The target was an RNA polymerase sigma-70 factor (ECF subfamily) from Corynebacterium renale.

Target sequence: MHGGDIYASATDEFLTRHHLAGDSRAFREIVRRHERAVRWVARRYARTEADIDDIVQDTFLKAAQKMDTFRGTAKLSTWLHRICMNVGADFMRHRFRREVPTDSADLSTFYAQLAWDPLDSWDTALWVRAALRHISAQQVVALVLIDAFGYSVKHVAAREGVAVGTIKSRRARGRDCLRMVLHA

Starting minibinder: MDPYDEAVKEAQNQKENFDKYEKKLDEKFKNGEITEEEAKRYRIRGFIAFYLYLMSGVPPPKYKDL

Predicted starting complex, target first:
Amino acid sequence: MHGGDIYASATDEFLTRHHLAGDSRAFREIVRRHERAVRWVARRYARTEADIDDIVQDTFLKAAQKMDTFRGTAKLSTWLHRICMNVGADFMRHRFRREVPTDSADLSTFYAQLAWDPLDSWDTALWVRAALRHISAQQVVALVLIDAFGYSVKHVAAREGVAVGTIKSRRARGRDCLRMVLHA
Amino acid sequence: MDPYDEAVKEAQNQKENFDKYEKKLDEKFKNGEITEEEAKRYRIRGFIAFYLYLMSGVPPPKYKDL
Repeated sequence: MHGGDIYASATDEFLTRHHLAGDSRAFREIVRRHERAVRWVARRYARTEADIDDIVQDTFLKAAQKMDTFRGTAKLSTWLHRICMNVGADFMRHRFRREVPTDSADLSTFYAQLAWDPLDSWDTALWVRAALRHISAQQVVALVLIDAFGYSVKHVAAREGVAVGTIKSRRARGRDCLRMVLHA
Repeated sequence: MDPYDEAVKEAQNQKENFDKYEKKLDEKFKNGEITEEEAKRYRIRGFIAFYLYLMSGVPPPKYKDL
């Protein structure tokens, strides 16, 4: 029986289990199924097609390596997009440090890359606007320091002079404001 | 300057800049300076830039006139 045909109709949960059992055909189908969406996310962090290819490749490599940590409480697509965002953010942080070291925040090429974004549907615009109305500066600080720069919750709590639970709440509420984009 | 404190200041500035961008966009649409389609595209672009900042720590380019 040809394994590719069977996997083409399989659920993401089925593919995940078979990848973890060592069947490389399962992960190949995961890549085939999700590559376009991951590439769409990667474009937001990339300046060239070569950058996009690198981010996509690294995303699936990390996904294959970390799949035993995927709990299945979220969609596989959401989990893959999160990995891609982290890979892309790391790519941008290295490029920013090397190419624009100081007060050169004018990244006009960055905006040009955003102009390629297909996120111009009316439903998406309404959803984005609703989420943005309610994110506070404190929530932005918590998200950026923890999720972008990798500071621990304990470290941020100590530096900000607040309880750990306060930082956890700020991060959670900030993520809720953006959840529609991450989990839609 | 301490990198932690620099990051906090930048995050606060970027929230403020995003809020100003959204307000200016609302004003331009209300005044007829941009169409509904242009306003929609600029809102999405502004959100994506801000979202990418939240996830990457890389400040978006300074806003230029619409």

All structures and effects on binding were computational predictions, and none was measured.

The first variant combined Lys40→Leu and Ser56→Trp in the binder's second helix with Val58→Trp in the following loop, and ranked lower than the starting design, which remained the reference. Leu40 gained contacts with target Trp122 and Arg129, and Trp56 lay against target Phe27 and its neighbors. Trp58 left target Met92 for a site that included a hydrogen bond to Glu35. The binder moved, and its Tyr4 lost its packing against target Glu160, so the added bulk may have disturbed the existing fit.

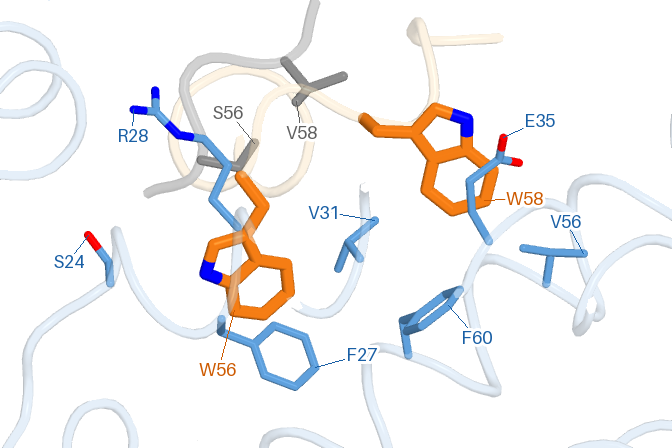
Val58→Trp and Ser56→Trp near target Phe27, Glu35 and Phe60, with the old binder overlaid on the new pose, old side chains in gray, new ones in orange and target residues in blue. These views use one predicted model apiece and draw its polar contacts as dashes; the text follows the consensus of the predictions, so the two can differ.

Tyr53→Val, Gly57→Lys and Pro61→Glu together ranked far lower. In the reference, binder Tyr53 rested on target Val144, loop residue Gly57 grazed Val144, Ala148 and Phe149, and Pro61 met Phe110. The variant could not be placed reliably. Shortening the tyrosine or bringing charges to these nonpolar surfaces could each have contributed.

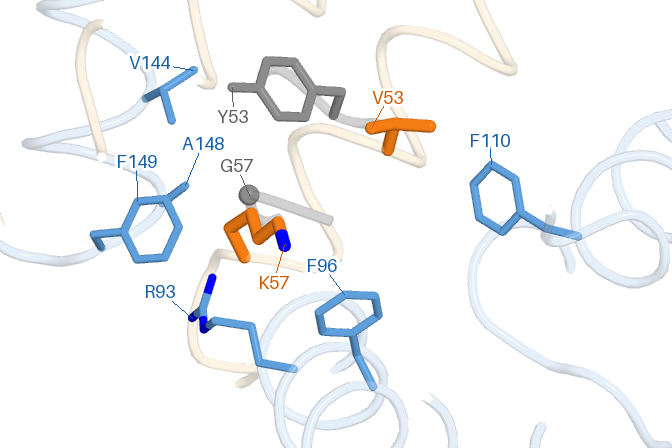
Gly57→Lys and Tyr53→Val overlaid on the earlier pose, near target Val144, Ala148 and Phe149.

Glu22→Gln, in the first helix, left the ranking essentially unchanged. The glutamate had no consistent partner and the glutamine only brushed target Leu132, so the charge appeared to matter little in this design.

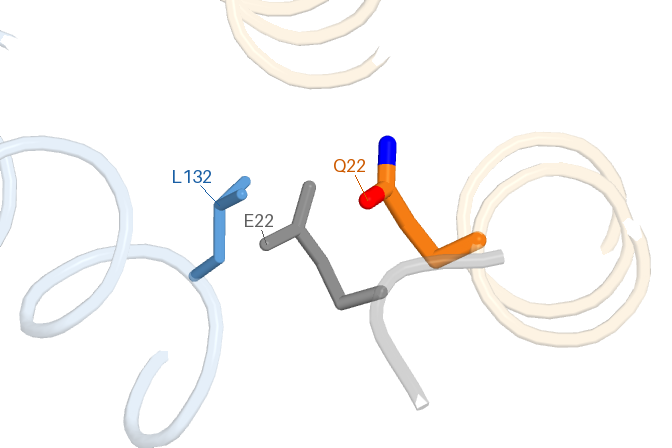
Glu22→Gln beside target Leu132.

A variant with Leu52→Gln, Val58→Lys and Pro61→Thr also ranked level with the reference. Binder residue 52, previously at the fringe of target Phe110 and Leu114, now hydrogen-bonded to Tyr111, while the two loop positions lost their contacts with target Met92 and Phe110. The gain and the losses may have offset each other.

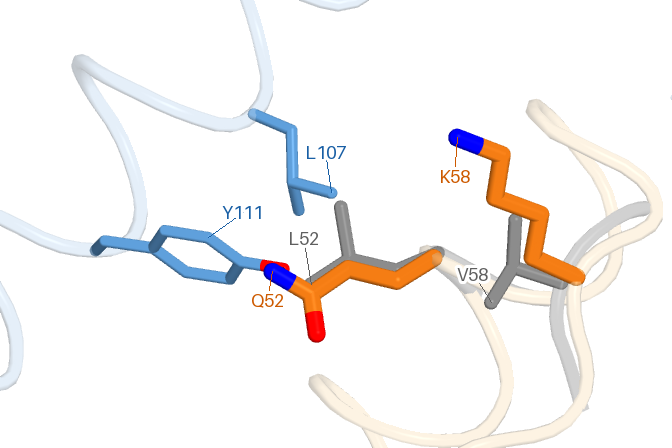
Leu52→Gln and Val58→Lys with target Leu107 and Tyr111, the old binder overlaid on the new pose.

Phe18→Tyr, Lys23→Asp and Met55→Lys ranked higher, and all three were carried into a new reference. On the first helix, Tyr18 kept the contact with target Leu132 and added Arg133. Asp23 formed a salt bridge with that arginine, where the lysine had had no regular partner. Lys55, on the second helix, stayed peripheral. As the pose adjusted, binder Ala7 and Val8 reached target Leu145. Better charge matching at Arg133 was a plausible cause, although no edit was isolated.

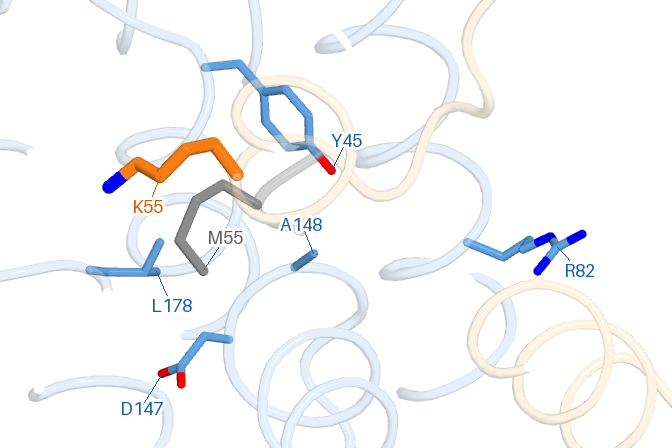
Met55→Lys near target Ala148 and Leu178.

Introduced alone, Val58→Lys ranked lower. The valine had lain against target Ala89 in this reference, whereas the lysine found no lasting contact. Binder Phe47 also moved from target Ala125 toward Val181. The loss of a small nonpolar contact may have mattered in this particular pose.

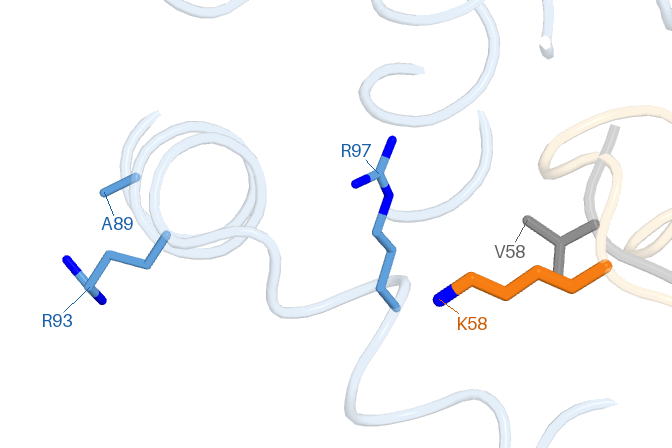
Val58→Lys near target Ala89, Arg93 and Arg97.

The single edit Phe47→Ile ranked higher and was retained in the reference. This second-helix position kept its contacts with target Ala125, Val128 and Leu132 and added Arg129, while binder Arg43 reached target Leu126. A compact, branched side chain probably fitted this face of the target helix better than the aromatic ring had.

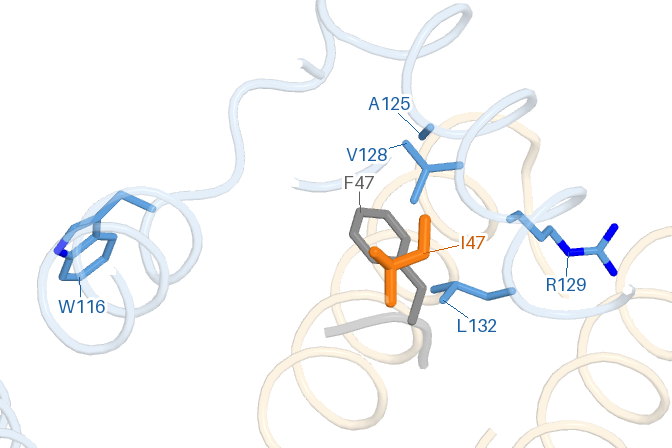
Phe47→Ile facing target Ala125, Val128, Arg129 and Leu132.

With Tyr18→Trp, Glu22→Gln and Glu37→Thr, the design ranked far lower. Trp18 left target Arg133 and reached toward Ile135 and Leu178. Binder Glu22 had by then acquired a salt bridge with target Arg129, which glutamine could not keep, and residue 37 remained marginal. Further along the first helix, Tyr4, Ala7 and Val8 lost contacts with target Glu160, Leu145 and Val141, respectively. The larger ring may have displaced the helix, but its effect could not be separated from the others.

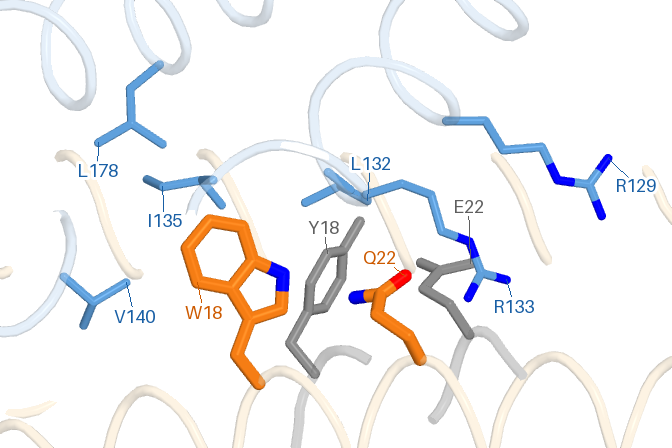
Tyr18→Trp and Glu22→Gln near target Arg129, Leu132, Arg133 and Ile135.

Lys55→Asn ranked about the same as the reference. It exchanged glancing contacts with target Ala148 and Leu178 for an equally faint one with Arg44, consistent with a position at the edge of the interface.

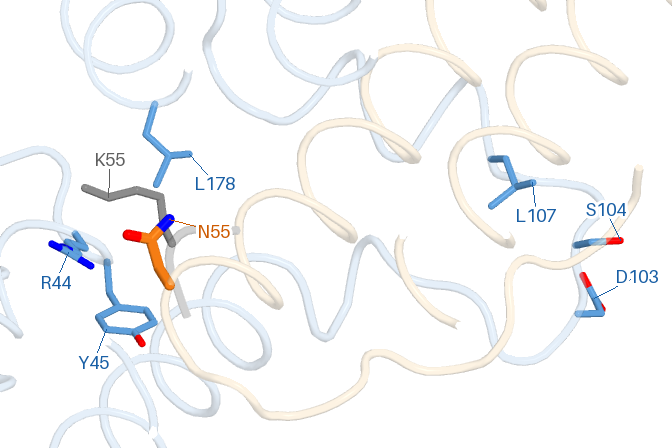
Lys55→Asn near target Arg44, Tyr45 and Leu178.

Pro61→Leu made no appreciable difference to the ranking. The loop proline no longer had a stable partner, and leucine reached target Arg97, but binder Ala11 lost its contact with target Val140.

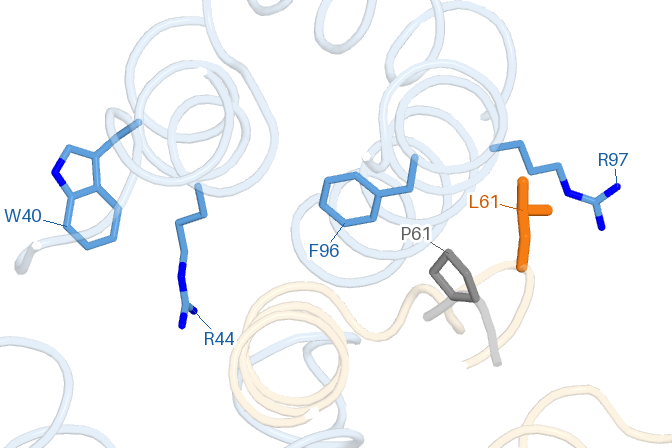
Pro61→Leu near target Phe96 and Arg97.

The ranking also held steady with Glu37→Asp in the second helix. Shortening the side chain preserved its charge and removed only a tenuous contact with target Leu119.

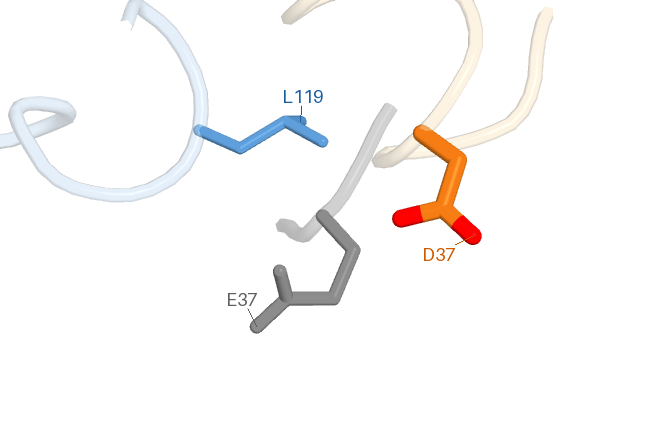
Glu37→Asp near target Leu119.

Ala7→His, Lys15→Pro and Val58→Ile ranked far lower, and no dependable complex was predicted. In the reference, binder Ala7 fitted against target Leu145 and Phe149, Val58 met Met92, and Lys15 hydrogen-bonded to the backbone of Leu132, Arg133 and Ile135. Proline could not donate those bonds and would be expected to distort the first helix, while histidine may have crowded the alanine's site.

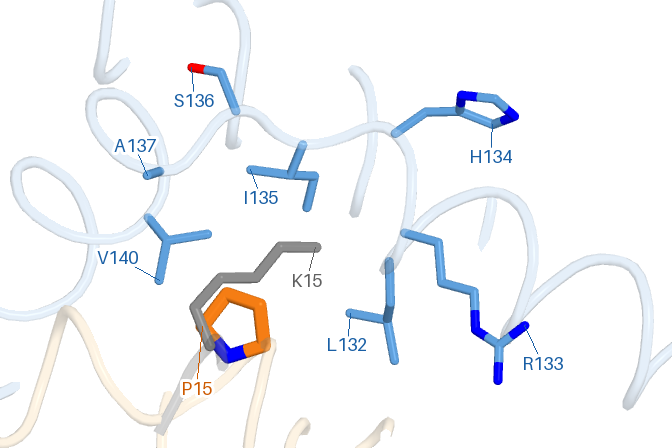
Lys15→Pro beside the target segment from Leu132 to Val140.

The combination of Tyr18→Gln, Arg43→Phe and Lys55→Trp likewise ranked far lower. Gln18 lost the tyrosine's contacts with target Leu132 and Arg133. Phe43 removed a positive charge near target Arg129 while staying against Trp122, and Trp55 settled on Leu178. However, binder Ala7 and Ala11 lost nonpolar contacts, and Lys15 lost its bond to the backbone of target Leu132. A loosened first helix seemed to outweigh any benefit on the second.

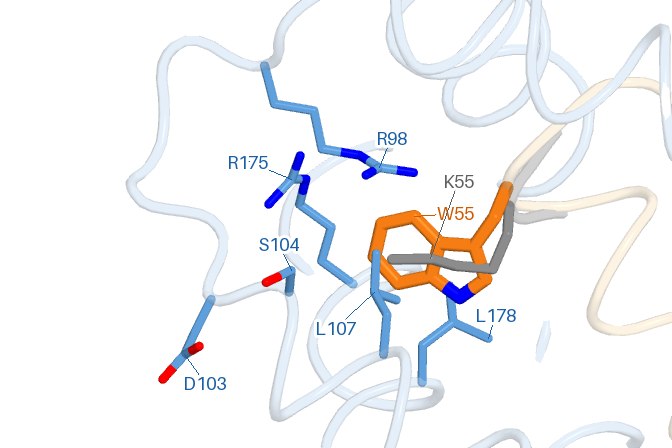
Lys55→Trp near target Arg175 and Leu178.

Lys40→Arg, Ile48→Arg and Val58→Lys ranked on a par with the reference. Arg40 stayed against target Trp122, and this time Lys58 preserved the contact with Met92. Arg48, on the second helix, kept target Tyr111 and traded Leu114 for a salt bridge with Asp117, while binder Leu52 took up the Leu114 contact. Most interactions were thus conserved or replaced.

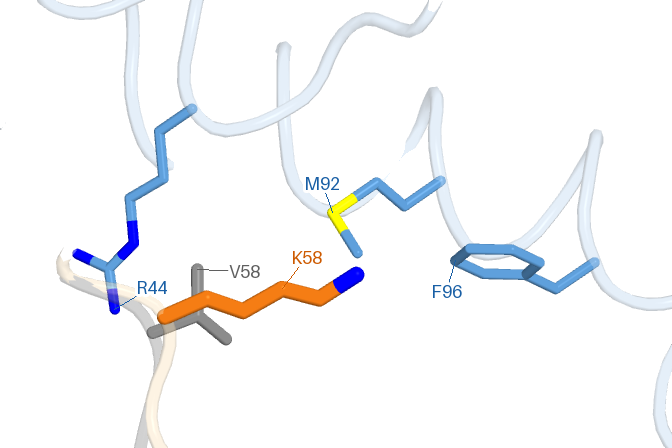
Val58→Lys near target Met92 and Phe96, with the old binder overlaid on the new pose.

A variant carrying Glu22→Gln, Arg43→Val and Ile48→Arg ranked higher and became the reference. Gln22 gave up the salt bridge but remained against target Arg129. Val43 kept the contact with target Trp122 without placing a positive charge beside Arg129. In the shifted pose, Arg48 left target Tyr111 and Leu114 to pair with Asp58, though it also approached Lys62. Binder Tyr18 gained a hydrogen bond to the backbone of target Arg129, and Ile44 reached Ala125. Reduced repulsion and the new ion pair may have acted together, since neither Arg48 nor the removal of Arg43 had raised the ranking in earlier combinations.

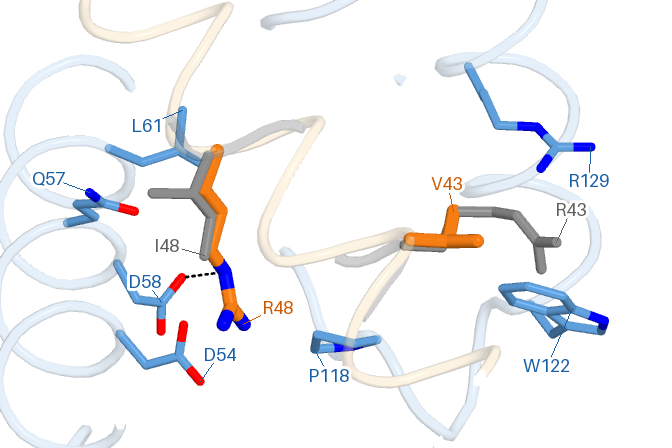
Ile48→Arg and Arg43→Val near target Asp58, Trp122 and Arg129, with the old binder overlaid on the new pose.

Tyr4→Ile, Ala7→Val and Lys40→Phe ranked far lower. Ile4 retained target Leu145, Tyr151 and Arg159, but lost His155, Val156 and the hydrogen bond to Glu160. Val7 kept the alanine's partners, and Phe40 spread from target Trp122 to neighbors including Tyr111 and Leu114. Binder Ile44 and Leu54 lost target Ala125 and Leu143 as the pose changed. Removing the tyrosine's ring and hydroxyl was a likely cost, although the edits were not tested separately.

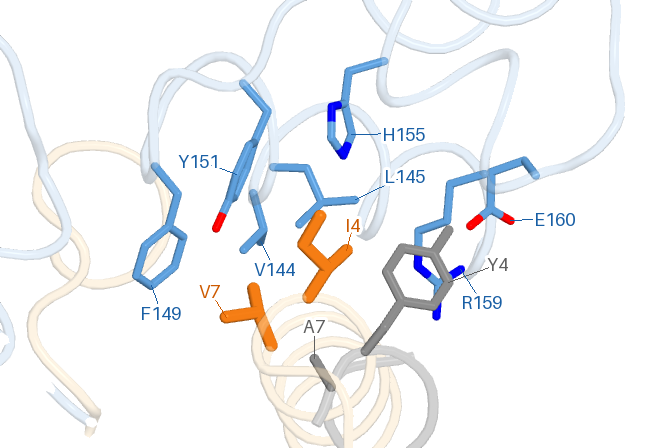
Tyr4→Ile and Ala7→Val near target Leu145, Phe149, Tyr151 and Glu160.

The best design carried Phe18→Tyr, Glu22→Gln, Lys23→Asp, Arg43→Val, Phe47→Ile, Ile48→Arg and Met55→Lys. It ranked far higher than the starting design, with a confidently predicted interface.

Final minibinder: MDPYDEAVKEAQNQKENYDKYQDKLDEKFKNGEITEEEAKRYVIRGIRAFYLYLKSGVPPPKYKDL

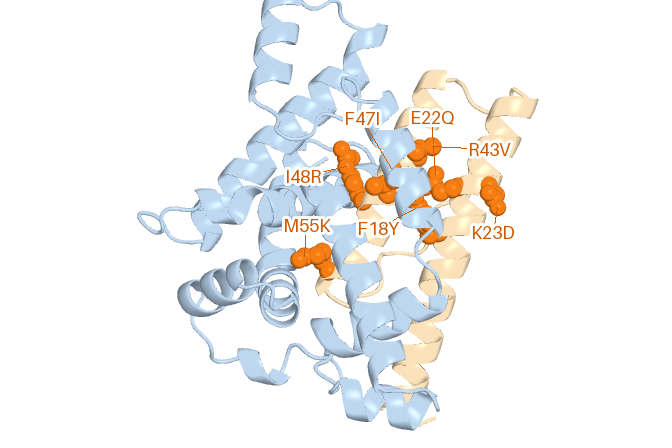
The final complex, with the target in pale blue, the binder in pale orange and side chains that differ from the start as orange spheres.

Overall, the predictions favored a first helix with tyrosine at position 4 to bond with target Glu160, small nonpolar residues at 7, 8 and 11 against Val140, Val141, Leu145 and Phe149, lysine at 15 to engage the target backbone, and tyrosine at 18 against Leu132. Binder aspartates at 2, 5, 23 and 26 complemented target Arg159, Arg133 and Arg129. On the second helix, the clearest preference was for isoleucine over phenylalanine at 47. The favored design also placed valine at 43 against target Trp122, nonpolar or aromatic residues at 50 to 54 against a largely hydrophobic surface including Leu132, Leu143, Val144 and Leu178, and arginines at 41, 45 and 48 opposite Asp51, Asp54 and Asp58. Binder positions 37, 55 and 61 tolerated the single edits tried. The predictions argued against proline at 15, replacing either first-helix tyrosine, and adding bulk that gained local contacts while losing established ones, although these cautions rested on combined edits.